# Designing a nanobody against Sjogren's syndrome scleroderma autoantigen 1

The target is Sjogren's syndrome scleroderma autoantigen 1 from Candidatus Methanomethylicaceae, or possibly one domain of it: MSTRDSQVKRMADLLREGATMLSQACPECKTPLFRLSSGEVICPGCNKRVVFAKPSETERVAAQAVVASGLEDVIVAKISEVQSSLQMTRDLSEIERHVGVLSSLFDLLEKVRGAKR

The starting nanobody, numbered sequentially along its chain: QVQLVESGGGLVQTGGSLRLSCAASGRTDGVDVEGWFRQAPGKEREFVSSIDMLAGMLFYANSVKGRFTISRDNAKNTVYLQMNSLKAEDTAVYYCAAKSARRTGIGNLGVWPYWGQGTQVTVSS

Computed backbone of the complex, before any changes:
Amino acid sequence: MSTRDSQVKRMADLLREGATMLSQACPECKTPLFRLSSGEVICPGCNKRVVFAKPSETERVAAQAVVASGLEDVIVAKISEVQSSLQMTRDLSEIERHVGVLSSLFDLLEKVRGAKR
Amino acid sequence: QVQLVESGGGLVQTGGSLRLSCAASGRTDGVDVEGWFRQAPGKEREFVSSIDMLAGMLFYANSVKGRFTISRDNAKNTVYLQMNSLKAEDTAVYYCAAKSARRTGIGNLGVWPYWGQGTQVTVSS
């Protein structure tokens, strides 16, 4: 089982448990961040707690952020659509298919976030 | 070419607080992420906290979230670690580290090319 497959399973479990996937990705492992029901934000790839910095504590490249946000938002929206369908699916083969689609979407999301070079 | 100098370590009682500082100097234009690691006697060096200045995100090890706060003063090129509610298990040498955002894997010591000399924190009961 690849590291990507393990991360997809972990993310699927978080969604099943009611966590909300955020539009921001982890800059280290490029997976989407999740807000738990407790309100805490985590990166499932790094297994670390995440807090968003104040603008005064950061230096950002605005143009890079705009490009990544546009395509990233589309991918995130599709992930949410598949999650909703997965919650209504009872058939084991359909569940596997939905998880496979999620894996592909997260892979694409990783590539989009990695293109920030 | 980046030099990191830690300060603020010392001896403190359980429940007390300390503030560590890490001043960066030299060519810092390639430094996007700064962080803190710690190493207790007989244990491996472990990630504590970091700030990604490019992505605007703070990271915390689960063991210190809620008690430790990382922050940065951009004008001084200085990163701080505010440590509250200190426990005996927080006793360690604390190291400041820095890297570019292109080097990924914040818990992997090998992705951090710049390190300070370390500052001792001792928590006594």

Every structure and effect described here is a computed prediction, plausible but untested by experiment.

## CDR2 and CDR3

What does Met53Leu + Lys99Arg do to the starting nanobody? It is predicted to improve binding, and becomes the best design so far. In CDR2, Met53 only grazes target residues Glu57 to Arg60, whereas leucine settles against the target's hydrophobic Val61. In CDR3, arginine keeps lysine's salt bridge to the target's Glu28. Better packing may explain the gain, but either replacement could contribute.

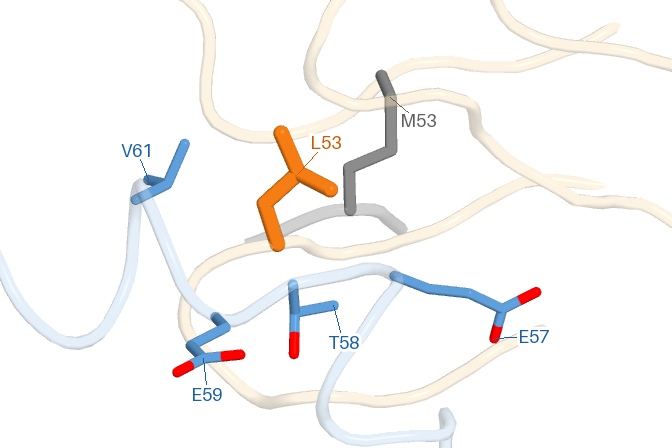
Met53Leu near target Glu57, Thr58, Glu59 and Val61, with the old side chain gray, the new one orange and target residues blue. Dashes in these pictures mark polar contacts in a single prediction; the text counts only contacts that most of the models share.

How does Asp52Gly + Ile106Pro compare with this new best? It is predicted to bind far worse, with no reliable placement on the target. Removing the binder's Asp52 should ease repulsion from target Glu28. Ile106, however, makes a backbone hydrogen bond to Glu28 and packs against target Glu28, Cys46 and Lys48. Proline lacks a backbone NH and may disrupt that arrangement.

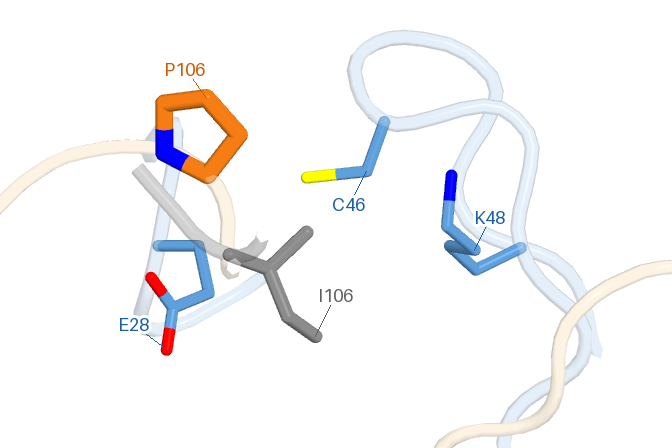
Ile106Pro laid onto the earlier pose, by target Glu28, Cys46 and Lys48.

What happens with Phe59Val + Gly105His? The pair is predicted to be very harmful. The binder's Phe59 lies against target Cys26, Pro27 and Val50; the smaller valine loses Cys26 and picks up Glu28 and Lys48 as the pose shifts. Histidine forfeits Gly105's backbone hydrogen bond to target Glu28, perhaps because its ring is hard to accommodate.

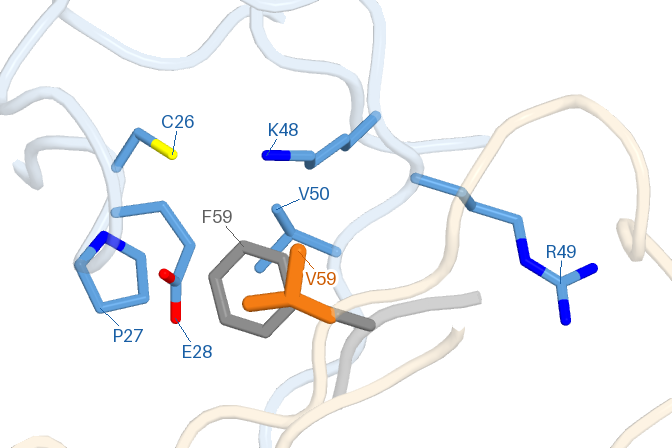
Phe59Val among target Cys26, Pro27, Glu28, Lys48 and Val50.

And if that valine comes in Asp52Pro + Phe59Val + Arg99Gly? Predicted binding is again much worse, and the model cannot settle on a pose. The binder gives up both its aromatic ring at 59 and the charge that pairs with target Glu28, while proline constrains CDR2. Any of these could be responsible.

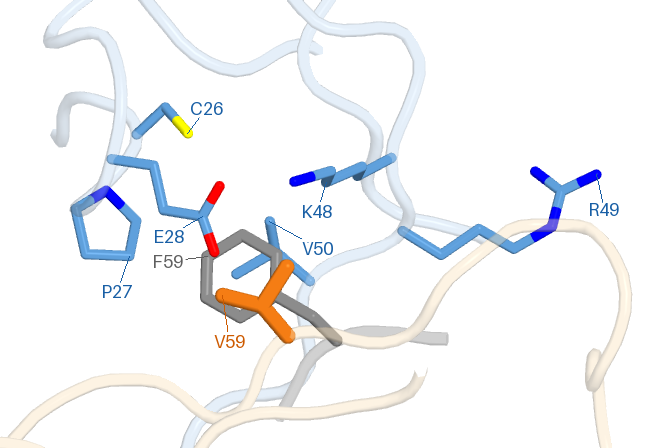
Phe59Val near target Cys26, Pro27 and Val50.

Does Arg102Ser + Thr104Pro, within CDR3, make a difference? It is predicted to be harmless but no help, so it is not kept. Neither arginine nor serine at 102 holds a steady target contact, and proline packs against target Glu28 as threonine does. Elsewhere, the binder's Asp29 gains a backbone hydrogen bond to target Arg60, while its Lys65 leaves target Glu40.

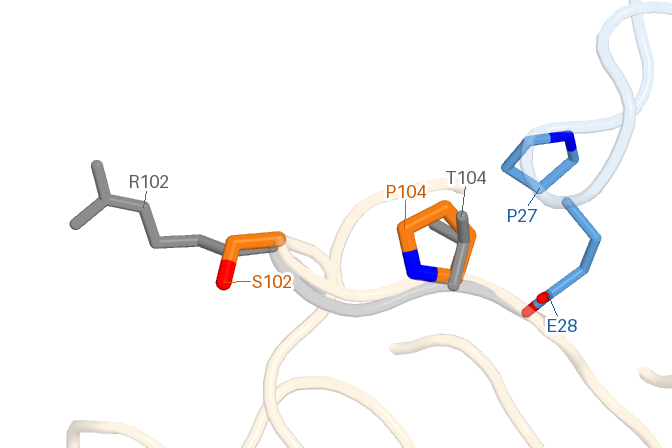
Thr104Pro and Arg102Ser with target Pro27 and Glu28, the old binder laid onto the new pose.

## The CDR2 strands

What do the two aromatic rings of Ile51Phe + Met57Phe bring? They are predicted to impair binding severely. Phe51 rests on target Ala53 and Glu57, improving on isoleucine's faint contact, and Phe57 meets the same target residues as methionine: Pro27, Leu33, Val50 and Phe52. The binder's Ile106, though, loses its hydrogen bond to target Glu28. Rigid rings may fit less comfortably, although the contacts hardly explain so large a drop.

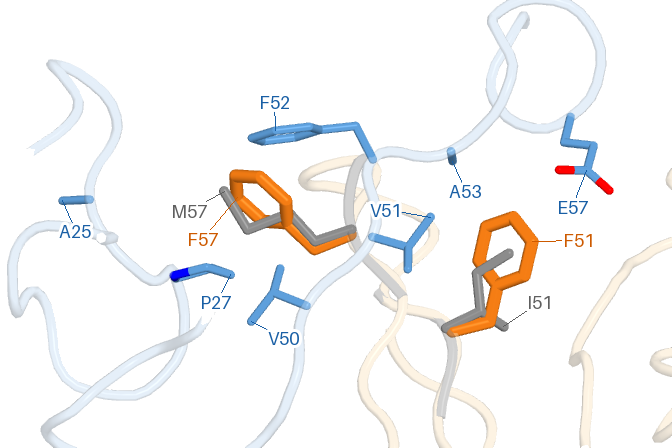
Met57Phe and Ile51Phe by target Pro27, Val50, Phe52, Ala53 and Glu57, the old binder laid onto the new pose.

Where does Met57Leu + Phe59Gly leave the design? It is far inferior by the score, and yields no dependable pose. Both binder positions cover the target's hydrophobic patch around Pro27 and Val50. Glycine removes a whole side chain from that cover, and branched leucine may not follow the surface as flexible methionine does.

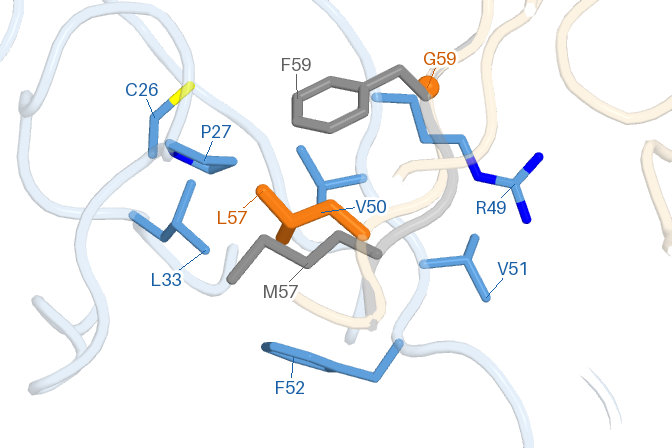
Met57Leu and Phe59Gly laid onto the earlier pose, by target Cys26, Pro27, Leu33, Val50 and Phe52.

How about Leu54Gly + Leu58Tyr? This mutant is predicted to bind worse. Glycine loses Leu54's light touch on target Val61 and Ala65. Tyrosine keeps Leu58's backbone hydrogen bond to the target's strand at Val51 and still meets Ala53, but no longer packs against Val51. Backbone pairing alone seems not to make up for lost hydrophobic contact.

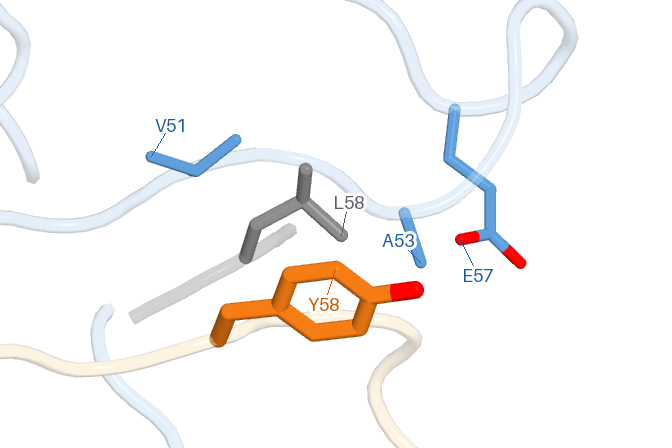
Leu58Tyr beside target Val51, Ala53 and Glu57.

## CDR2 and its CDR3 neighbors

What follows from placing two isoleucines, Leu53Ile + Gly105Ile? The combination is predicted to be harmful. Binder residue 53 trades target Val61 for Thr58. Like histidine earlier, Ile105 loses the backbone hydrogen bond to target Glu28, and the binder's Thr104 also lets go of that glutamate. Bulk at 105 may push CDR3 away.

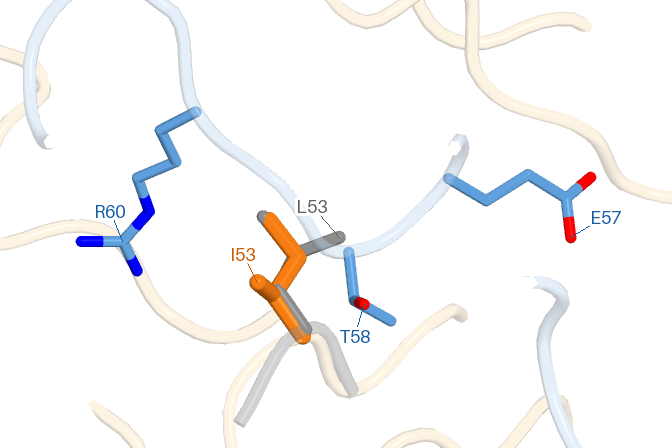
Leu53Ile near target Glu57, Thr58 and Arg60, the old binder laid onto the new pose.

What is the effect of Ile51Tyr + Asp52Ser + Gly56Thr? The model predicts a steep loss of binding. Serine removes the negative charge near target Glu28, but Ser52 and Tyr51 merely brush the target. Threonine retains Gly56's backbone hydrogen bond to target Ala53. The pose moves, and the binder's Asn62 loses a hydrogen bond to target Asn47, possibly because the CDR2 turn adapts poorly to a branched residue at 56.

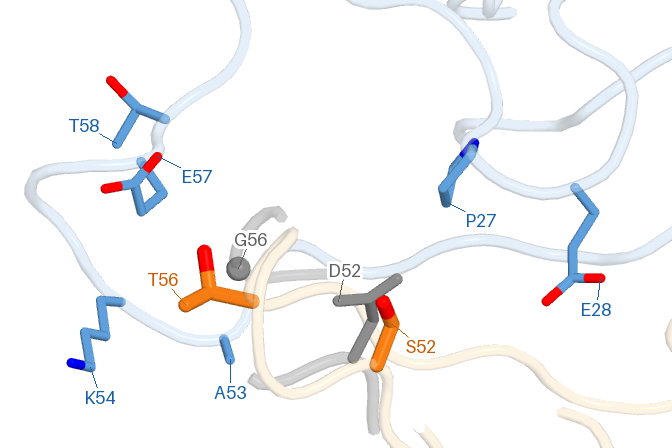
Gly56Thr and Asp52Ser near target Pro27, Glu28 and Ala53.

How does Leu58Val + Phe59Leu + Arg99Gln fare? It is predicted to bind far worse, and no convincing complex forms. The binder side chains facing target Val51 and Val50 stay hydrophobic but shrink, and neutral glutamine cannot form a salt bridge with target Glu28. Changes that look mild individually may add up.

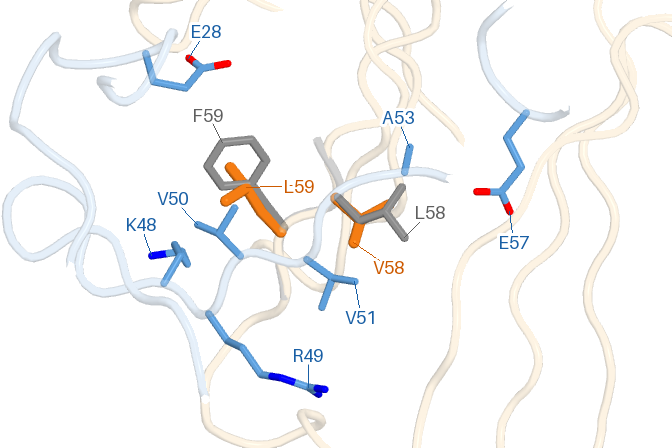
Phe59Leu and Leu58Val laid onto the earlier pose, by target Val50, Val51 and Ala53.

What about Leu53Tyr + Leu58Met + Ile106His? By the score, it is greatly inferior. Methionine preserves Leu58's contacts, so suspicion falls on the other two replacements. Tyr53 loses target Val61, while His106 still touches target Glu28 but lacks isoleucine's hydrogen bond to it and its packing against Cys46 and Lys48. The pose shifts as well.

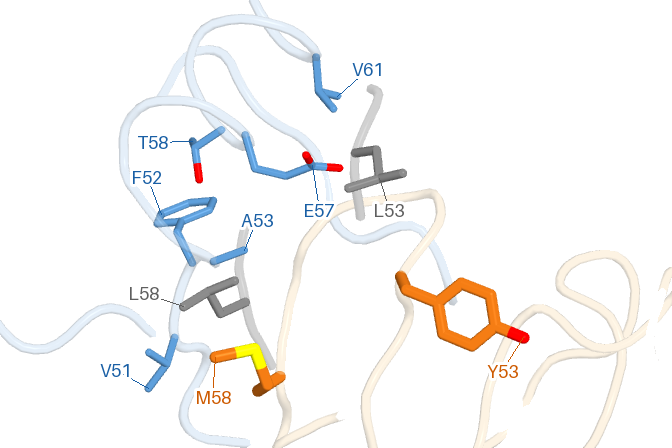
Leu58Met and Leu53Tyr near target Val51, Ala53, Thr58 and Val61.

## CDR1 and CDR3

What comes of Asp29Ser + Gly107Asp? The pair is predicted to be helpful, and this mutant takes over as the best design so far. Binder position 29, in CDR1, has no steady target contact before or after. Gly107 has none either, but aspartate there forms a salt bridge with the target's Lys48. That new charge pair is the likelier cause, though it is not tested alone.

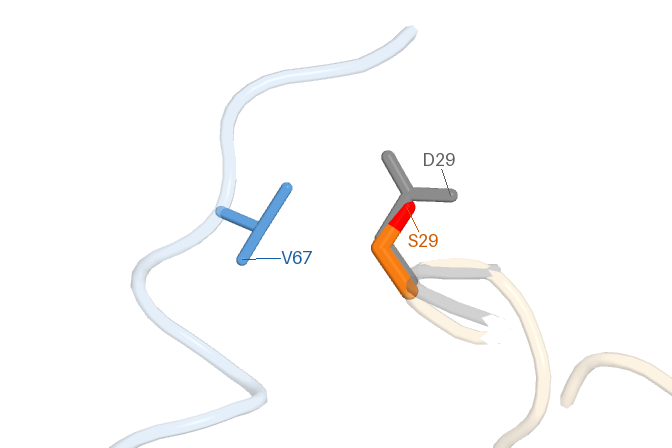
Asp29Ser with target Val67, the old binder laid onto the new pose.

How does Val31Ile + Glu34Tyr + Thr104Pro compare with that design? It is predicted to bind better, and all three replacements are carried forward. Ile31 makes a backbone hydrogen bond to target Arg60, where valine had no steady contact, and the framework's Arg72 gains a hydrogen bond to the backbone of target Glu57. Position 34 stays out of contact. Pro104 keeps threonine's packing on target Glu28 but drops its hydrogen bond. Since this proline brought no gain alongside Arg102Ser, the benefit may come from CDR1 or from the combination.

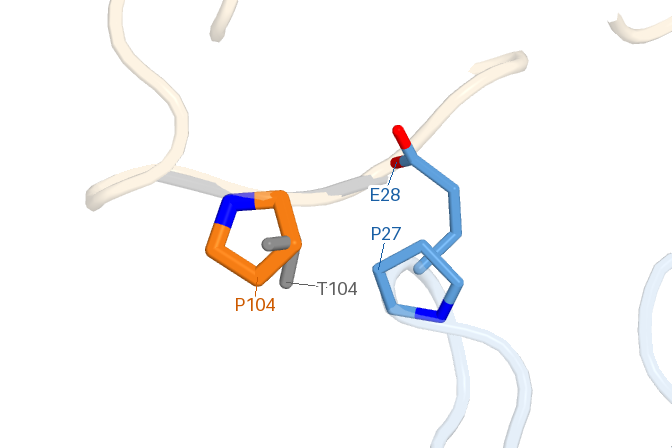
Thr104Pro by target Pro27 and Glu28, the old binder laid onto the new pose.

## Across the three loops

With those changes in place, what does Asp52Tyr + Leu58Gln + Ile106Glu do? It is predicted to impair binding sharply, leaving the pose uncertain. Polar glutamine replaces the leucine that lies on target Val51 and Ala53. Glutamate at 106 would bring a negative charge close to target Glu28, and tyrosine at 52 may crowd the same area.

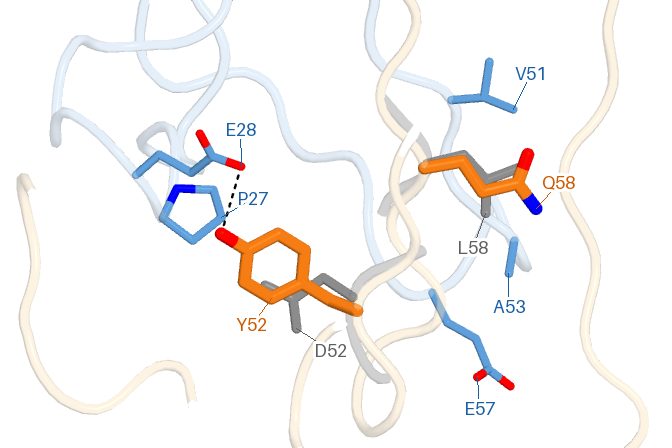
Leu58Gln and Asp52Tyr near target Pro27, Glu28, Val51 and Ala53.

Suppose threonine returns, in Leu53Trp + Pro104Thr: what then? The mutant is inferior by the score. Thr104 still packs against target Glu28. Leu53 lies on target Thr58 and Arg60 in the best design so far, but tryptophan finds no lasting contact. The binder also loses Ile31's hydrogen bond and Asp32's salt bridge to Arg60, suggesting that this edge of the interface loosens.

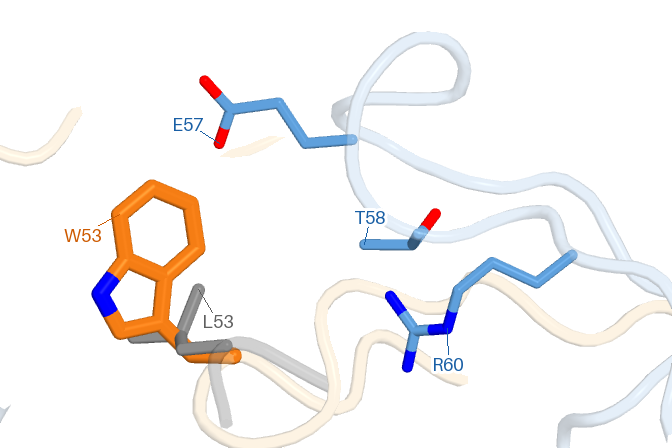
Leu53Trp near target Glu57, Thr58 and Arg60.

How does the design respond to Ile31Gln + Phe59Tyr + Gly105Asp? Its predicted binding becomes much worse. Gln31 loses the hydrogen bond to target Arg60, and Tyr59 exchanges target Pro27 for Glu28. Asp105 keeps the backbone hydrogen bond to Glu28 but probably repels its side chain, and the binder's Ile106 slips off target Cys46 and Lys48.

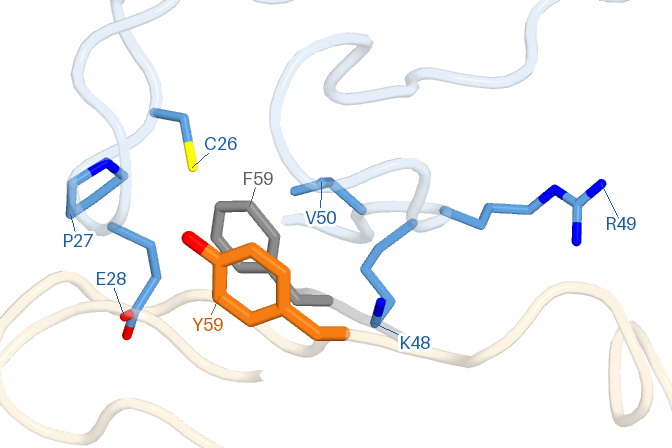
Phe59Tyr among target Cys26, Pro27, Glu28 and Val50.

And what of Leu53Asn + Leu58Val + Pro104Gly? This trio is predicted to be strongly harmful. Asn53 loses target Thr58 and Arg60, Val58 keeps its backbone bond to target Val51 without leucine's packing, and Gly104 scarcely reaches target Glu28. CDR1 also loses its hold on Arg60. These smaller side chains probably leave the interface underfilled.

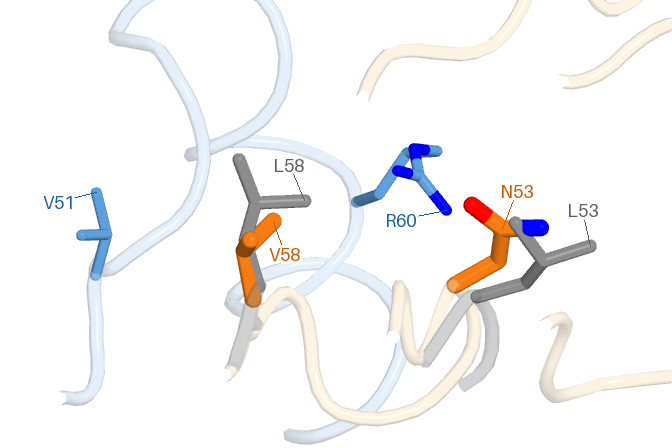
Leu58Val and Leu53Asn with target Val51 and Arg60, the old binder laid onto the new pose.

## The whole interface

The best design overall carries Asp29Ser + Val31Ile + Glu34Tyr + Met53Leu + Lys99Arg + Thr104Pro + Gly107Asp. It is predicted to bind far better than the starting nanobody, with a confidently modelled interface.

Its sequence: QVQLVESGGGLVQTGGSLRLSCAASGRTSGIDVYGWFRQAPGKEREFVSSIDLLAGMLFYANSVKGRFTISRDNAKNTVYLQMNSLKAEDTAVYYCAARSARRPGIDNLGVWPYWGQGTQVTVSS

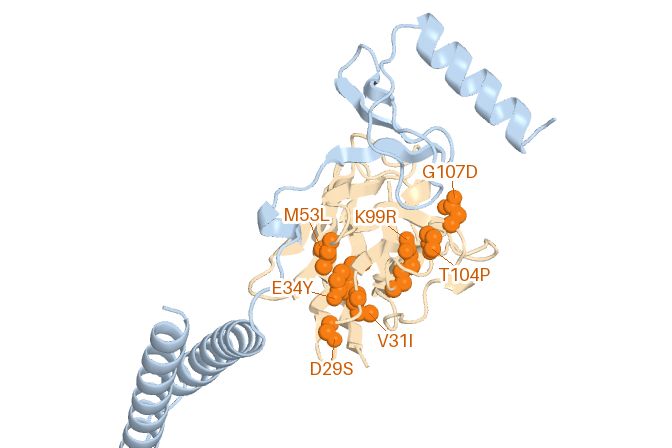
The final complex, with the target pale blue, the binder pale orange and side chains that differ from the start as orange spheres.

So what does this target want? Because replacements always come in groups, preferences at single positions are inferences. The predictions favor a binder whose Gly56, Leu58 and Tyr60 pair backbone to backbone with target Ala53, Val51 and Arg49. They favor hydrophobic side chains of the right shape along that strand: flexible Met57 and aromatic Phe59 over the target's Pro27 and Val50, and Leu58 against its Val51.

Around target Glu28, they favor a positive residue at binder position 99, glycine at 105 and isoleucine at 106, with Asp107 pairing with target Lys48. Near target Arg60, they favor the binder's Leu53, Ile31 and negatively charged Asp32.

They disfavor aromatic rings at binder positions 51 and 53, smaller side chains at 58 and 59, and bulk or negative charge at 105 and 106. The binder's Asp52 is also best left alone on this evidence: although it sits near a like charge, every mutant that replaces it, always alongside other changes, is predicted to bind far worse.